# Fitting a minibinder to an NTF2 family protein

A tryptophan sits at the end of a β-strand in this nuclear transport factor 2 (NTF2) family protein from Flavobacterium, in a site mixing glutamates with aromatic side chains. The binder is a helical design of 63 residues.

Target sequence: MQKTITFLILFFFNFGFCQTEKEIKNTLEKLSKEYLTEMYMNRKYEKGSDMWDNTMLIEIQSFYNKTGQGNLSGSVLIDKIKVDVNKYFNQLTSFKVDKILSSEIEYWDEKTICHVFIQYSESLKHKSETIKTMLTFIPSKDKKTWTIQDWKIKDILDKVNRNLY

Starting binder: MKEERRRRRRRKLRRLLRIIRELFDDDASKKLIDDFTKILDDEDVDDEKVQQAFSALLRKLFR

In silico complex, binder last:
Amino acid sequence: MQKTITFLILFFFNFGFCQTEKEIKNTLEKLSKEYLTEMYMNRKYEKGSDMWDNTMLIEIQSFYNKTGQGNLSGSVLIDKIKVDVNKYFNQLTSFKVDKILSSEIEYWDEKTICHVFIQYSESLKHKSETIKTMLTFIPSKDKKTWTIQDWKIKDILDKVNRNLY
Amino acid sequence: MKEERRRRRRRKLRRLLRIIRELFDDDASKKLIDDFTKILDDEDVDDEKVQQAFSALLRKLFR
Repeated sequence: MQKTITFLILFFFNFGFCQTEKEIKNTLEKLSKEYLTEMYMNRKYEKGSDMWDNTMLIEIQSFYNKTGQGNLSGSVLIDKIKVDVNKYFNQLTSFKVDKILSSEIEYWDEKTICHVFIQYSESLKHKSETIKTMLTFIPSKDKKTWTIQDWKIKDILDKVNRNLY
Repeated sequence: MKEERRRRRRRKLRRLLRIIRELFDDDASKKLIDDFTKILDDEDVDDEKVQQAFSALLRKLFR
């Protein structure tokens, strides 16, 4: 009994599980704005790319292989993603996070997963557009940090592959 | 069981799709979601094809 209560308290204080659902949503909604601002408005990938989820990286690796761009891994994969995202940046004249639309928490086995839905605005090749995106937050393997699946990156890479930038 | 894991995964997807659907007011986006739900409801479609269609849906909705 006492060890179980202590474990639950420690578990709830460990990044994704030391908080109530409202606290998790508030934290990750704030982190969403910070991530999108750093990545897309400030164009500083280093912190953002460190947060990318391994599942996202595996999906992108598979995408590059299937489209004949090589079987890339590790830092080479990360560098290729950055090169391709830069093709989008060369066309981007403005980016602004408009608002958080909502967030939704899922419990999957031993993991808490949070989807944050965001509206942003961008000007690309002189075309301005208001767009909805999603960030999916997944606990890291050691459960000390949150990792991100960034759906905008997936869209960028698909468009770069089709030469739409 | 393989079938139970499949059904659990599809229930979770349906819940997420209802939440996503509420984010969009336009008929075109709602039609895309409803068309995918038909694929999700077809037990003859395997999980790999469901996942591919779901990813395609998300890329059309969320950019």

Every structure and binding outcome here is computed; nothing is measured. Each mutant is built on the incumbent, the best design so far, and compared with it. Substitutions are always in the binder, and residues numbered above 100 always belong to the target.

## Mutant 1

Would R5K, K12R, I19A and L23I strengthen the binder's grip?

Result: Yes, predicted binding improves, and this becomes the incumbent. All lie in helix 1. Arg12 packs against Tyr107 and hydrogen-bonds to its backbone, where lysine only grazed it. Ile23 keeps leucine's Phe117 contact and adds Leu101 and Lys132. Ala19 still meets Glu104, and position 5 stays unengaged. The added contacts may explain the gain, though no substitution is isolated.

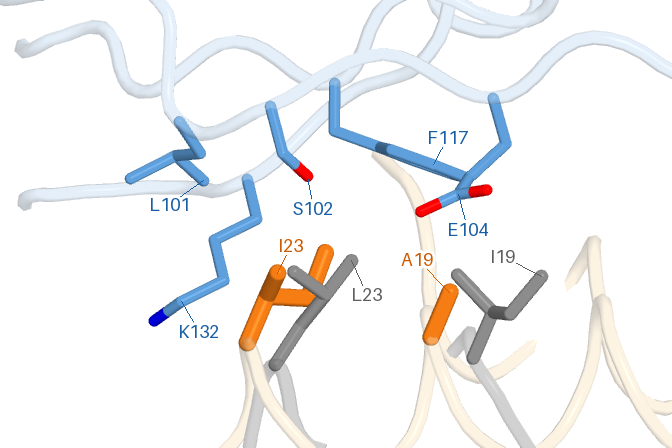
L23I and I19A near Leu101, Glu104, Phe117 and Lys132, with old side chains gray, new ones orange and target residues blue. Throughout, dashed lines are the polar contacts of just the one model drawn; the text goes by what most predictions agree on, which may be fewer bonds.

## Mutant 2

Do R9K and F24Y undermine what the incumbent does well?

Result: Yes, modelled binding weakens. In helix 1, Lys9 loses arginine's Asp109 salt bridge and Trp108 packing. Loop residue Tyr24 adds hydrogen bonding to the backbone of Lys132 and Thr133, but Arg12 loses its bond to Tyr107. The gains apparently fail to cover the losses.

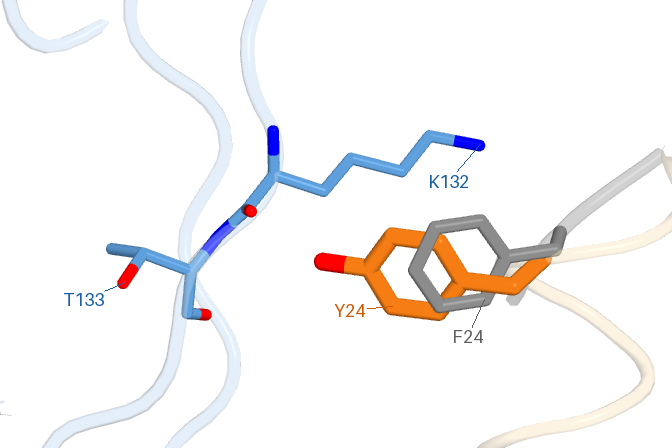
F24Y beside Lys132 and Thr133.

## Mutant 3

Is the K5F, R9L, A19L, R63Y mutant a worse binder?

Result: Yes, it is predicted to be far worse. Leu9 cannot keep the Asp109 salt bridge, Leu19 moves from Glu104 to Phe117, and Phe5 finds no partner. At the C-terminus, Tyr63 abandons arginine's Glu129 salt bridge and backbone bonds to rest on target Glu59. The binder docks differently, making blame hard to assign.

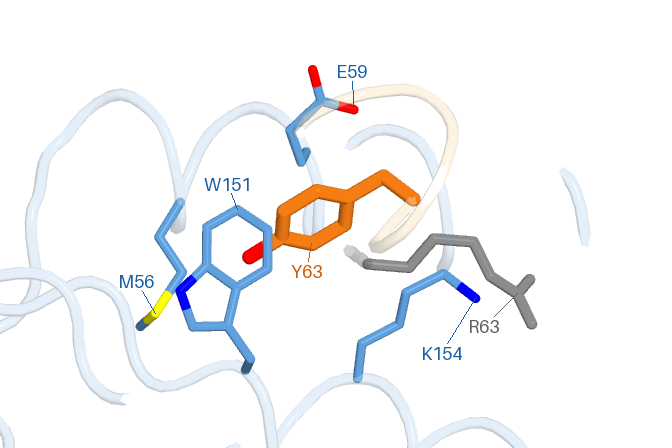
R63Y near target Met56, Glu59 and Trp151, with the old binder laid onto the new pose.

## Mutant 4

With R9Q, R15K, L16T and Q51H, is binding tightened or loosened?

Result: Greatly tightened, by prediction, giving a new incumbent. In helix 3, previously idle position 51 now hydrogen-bonds to Glu106 and Trp108 and packs on the tryptophan, plausibly because histidine is both polar and aromatic.

In helix 1, Gln9 trades the Asp109 salt bridge for a bond to Tyr107's backbone, which Arg12 releases. Position 16 moves from His115 to Glu104, and Lys15 approaches like-charged target Lys25. Binder Lys5 and Arg12 gain salt bridges to target Glu110 and Glu21, respectively.

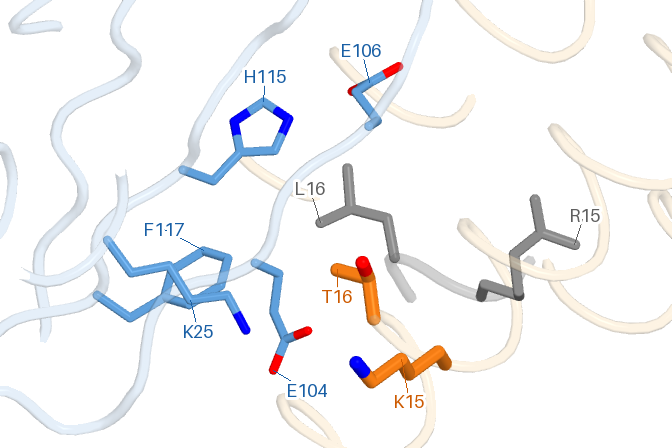
L16T and R15K with target Lys25, Glu104, His115 and Phe117.

## Mutant 5

Is the K15D, T16S, H51L, L58V mutant predicted to be the better binder?

Result: No, it is predicted to be much worse. Asp15 removes the like-charge pairing, and Ser16 adds a bond to Glu106. However, Leu51 touches Trp108 without histidine's hydrogen bonding, and shorter Val58 in helix 3 loses His115 and Phe117, lying against Met134 and Trp151. These helix 3 losses are the likelier cause.

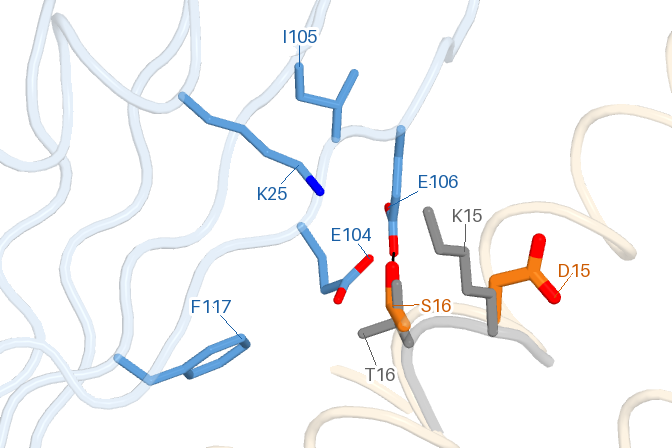
T16S and K15D near target Lys25, Glu104 and Glu106.

## Mutant 6

True or false: with K5R, L13I, L58F and F62Y, the binder falls behind the incumbent.

Result: True, computed binding drops sharply. Phe62, in the terminal loop, lay against Phe117, Lys132, Thr133 and Met134; tyrosine leaves them for Trp151, perhaps because its hydroxyl fits poorly there. Bulkier Phe58 also loses Phe117. In helix 1, Ile13 gains Trp108, but Arg5 drops the Glu110 salt bridge.

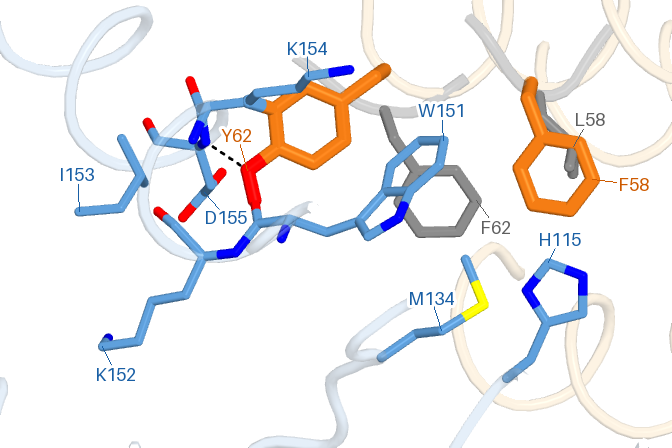
F62Y and L58F near His115, Met134 and Trp151, with the old binder laid onto the new pose.

## Mutant 7

Would R8E and L13M strengthen the grip?

Result: Yes, predicted binding improves, and both are carried forward. These helix 1 residues do little directly: Glu8 newly brushes Tyr107, and Met13 grazes Glu106 as leucine did. Binder Arg12 and His51 now pack against Glu106, so the benefit may be indirect.

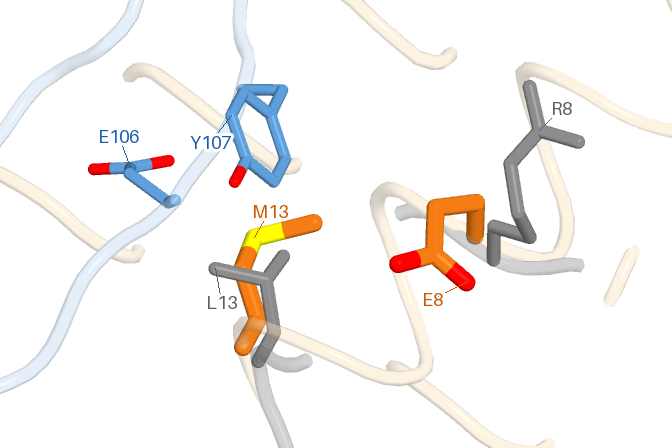
L13M and R8E beside Glu106 and Tyr107.

## Mutant 8

Do Q52S and R63S undermine the incumbent's performance?

Result: No, modelled binding keeps pace, and the incumbent stays. Position 52 in helix 3 makes no steady contact either way. Ser63 gives up the Glu129 salt bridge and backbone bonds to Lys132 and Thr133, suggesting that these terminal interactions contribute little.

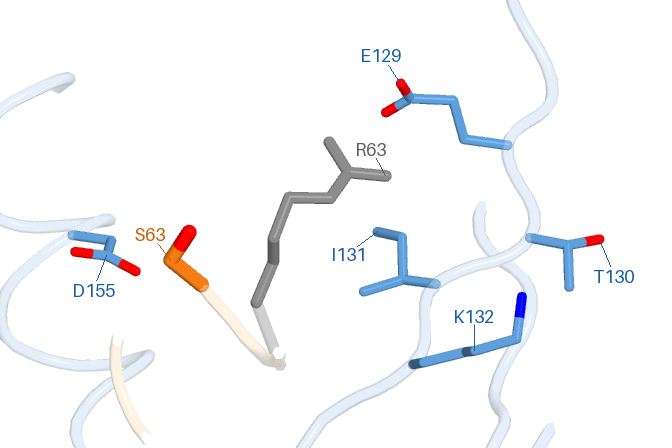
R63S near Glu129, Lys132 and Asp155.

## Mutant 9

Is the R12L, F62M mutant a worse binder?

Result: Yes, far worse in the prediction. Leu12 packs against Ile105 and Tyr107 but cannot supply arginine's salt bridge to target Glu21 or its bond to Ile105's backbone. Flexible Met62 leaves the Phe117 patch for Trp151. Either loss could be responsible.

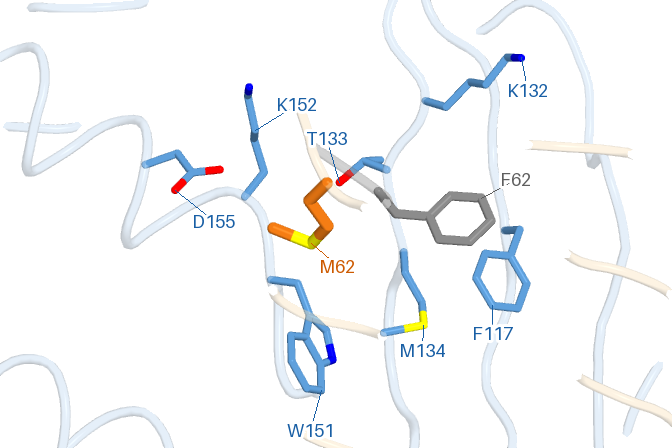
F62M with Phe117, Met134 and Trp151.

## Mutant 10

With M13I and F62L, is binding tightened or loosened?

Result: Greatly loosened, according to the model. Ile13 remains marginal, like methionine. Leu62 keeps Thr133 and Met134 and adds Trp151, but loses Phe117 and Lys132, while binder Leu58 slips off His115 and Phe117. Hydrophobicity alone seems a poor replacement for the flat phenyl ring.

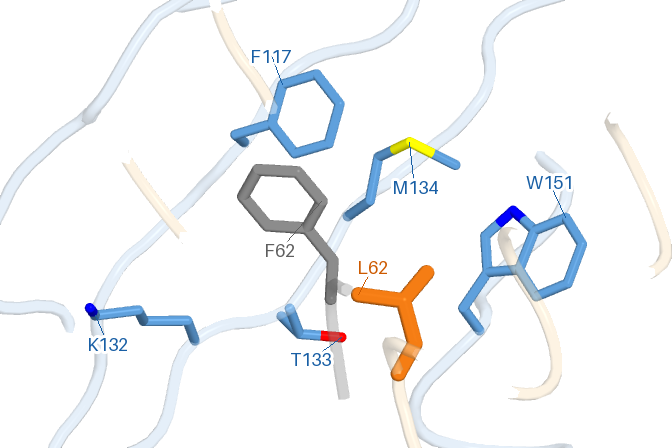
F62L with Phe117, Lys132, Met134 and Trp151.

## Mutant 11

Is the I23V, D47L, E48I, R59W mutant predicted to be the better binder?

Result: No, it is predicted to be worse. Val23 exchanges Leu101 for Phe117. In helix 3, Leu47 meets Trp108 as aspartate did, while Ile48 loses a faint contact there. Trp59 packs broadly but forfeits the salt bridge to target Glu59. The pose shifts, also breaking binder Lys5's salt bridge, so lost charge pairing may outweigh added packing.

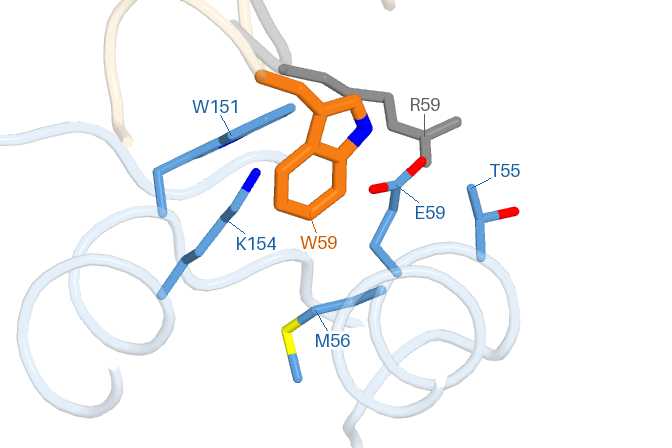
R59W near target Met56, Glu59 and Trp151, with the old binder laid onto the new pose.

## Mutant 12

True or false: with E48A and R63S, the binder falls behind the incumbent.

Result: False, expected binding is about equal, and the incumbent stands. Ala48 brushes Trp108 as glutamate did. Ser63 again sheds arginine's polar contacts without evident cost, supporting the idea that they are dispensable.

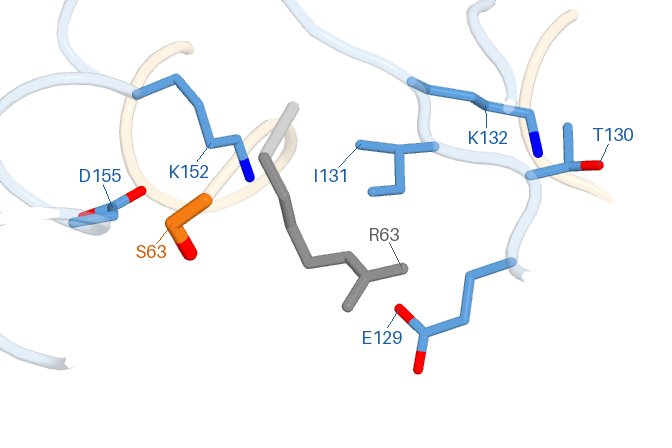
R63S with Glu129, Lys132, Lys152 and Asp155.

## Mutant 13

Would R12A, L58F, L61Y and R63Y strengthen the grip?

Result: No, the predicted grip is much weaker. Ala12 retains only Glu106 packing, Phe58 leaves His115 and Phe117, and Tyr61 in helix 3 loses a light touch on Lys132. Tyr63 bonds to Thr133 and lies against Trp151 and Asp155 in a shifted pose. Since serine is tolerated there, crowding by the new rings seems likelier than a need for Arg63.

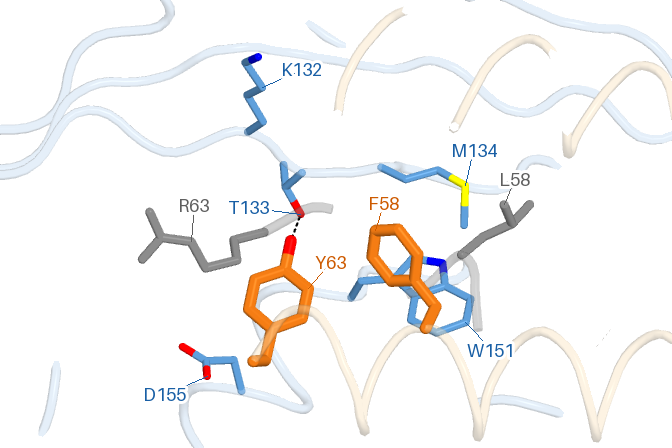
R63Y and L58F near Thr133, Met134 and Trp151, with the old binder laid onto the new pose.

## Mutant 14

Do A19H, I23S, R59M and R63N undermine the incumbent's performance?

Result: Yes, computed binding declines. His19 adds a bond to Glu104, and Asn63 preserves the backbone bonds, though not the Glu129 salt bridge. Ser23 keeps its neighbours but offers less hydrophobic surface. Met59 retains Trp151 without the salt bridge to target Glu59. Positions 23 and 59 are plausible culprits, but again change together.

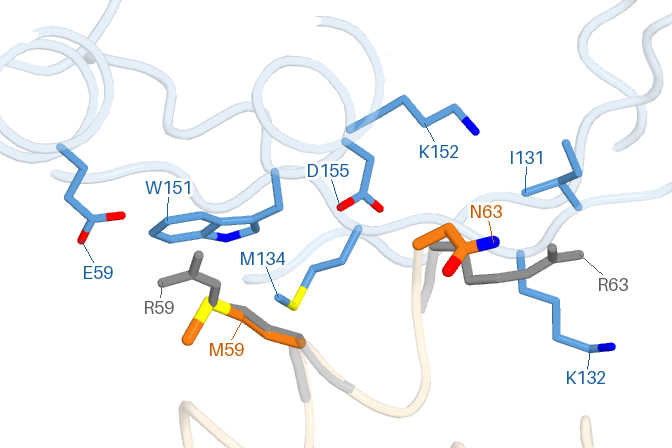
R63N and R59M near target Glu59, Lys132 and Trp151.

## Mutant 15

Is the R12I, F54Y, L58E, F62Q mutant a worse binder?

Result: No, it is predicted to be comparable, and the incumbent remains. Ile12 loses arginine's polar contacts but reaches Trp108. In a shifted pose, helix 3's Tyr54 hydrogen-bonds to Glu106, which phenylalanine only grazed. Glu58 bonds to His115 despite nearing like-charged Glu106, and Gln62 bonds to Thr136 and Trp151's backbone. This polar network seemingly compensates for lost Phe117 packing.

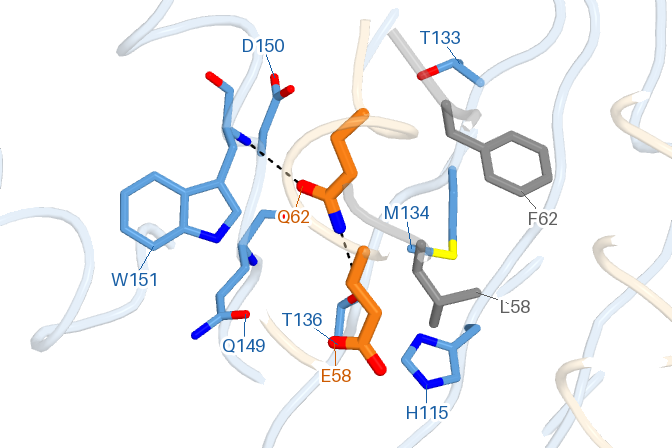
F62Q and L58E with His115, Met134, Thr136 and Trp151.

## Mutant 16

With D47S and F54W, is binding tightened or loosened?

Result: Loosened, in the model. Ser47 loses aspartate's Trp108 contact, and Trp54, despite its size, only skims the target. Binder His51 loses Glu106 and Leu58 loses His115, suggesting that helix 3 sits less snugly.

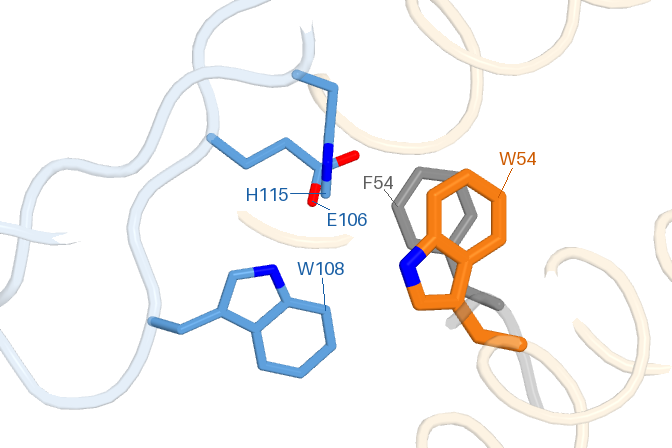
F54W beside Glu106, Trp108 and His115.

## What the target wants

Mutant 7 is the best design overall, with a confidently modelled interface and far better predicted binding than the start. It carries R5K, R8E, R9Q, K12R, L13M, R15K, L16T, I19A, L23I and Q51H.

Final binder: MKEEKRREQRRRMRKTLRAIREIFDDDASKKLIDDFTKILDDEDVDDEKVHQAFSALLRKLFR

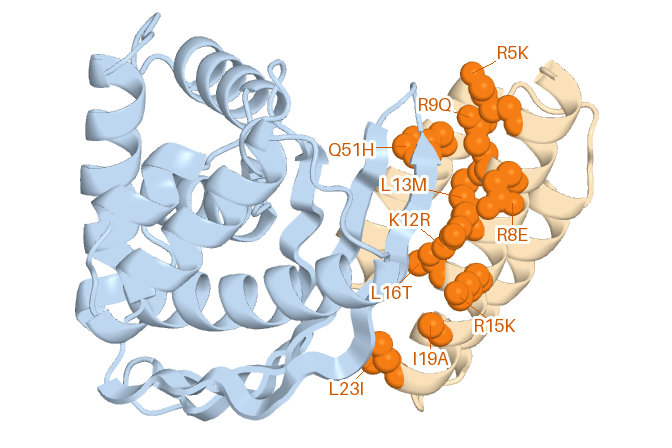
The final complex, target pale blue and binder pale orange, with side chains that differ from the start as orange spheres.

The predictions favor hydrophobic cover over the target's strands: binder Leu58 and Phe62 on Phe117 and Met134, Ile20 on Phe117, and Ile23 and Phe24 by Lys132. Around Glu106 and Trp108, they favor side chains that both pack and hydrogen-bond, notably binder His51. Binder Lys5, Arg12 and Arg59 supply positive partners for target Glu110, Glu21 and Glu59, while small residues at 16 and 19 lie against Glu104. Position 63 tolerates serine.

Most substitutions come in groups, so individual roles remain inferences. The predictions argue against other hydrophobic residues at 58 or 62, tyrosine at 62 or 63, leucine at 51 and smaller residues at 23. Replacing Arg12, Leu58 or Phe62 keeps pace only in the mutant that builds a new hydrogen-bond network.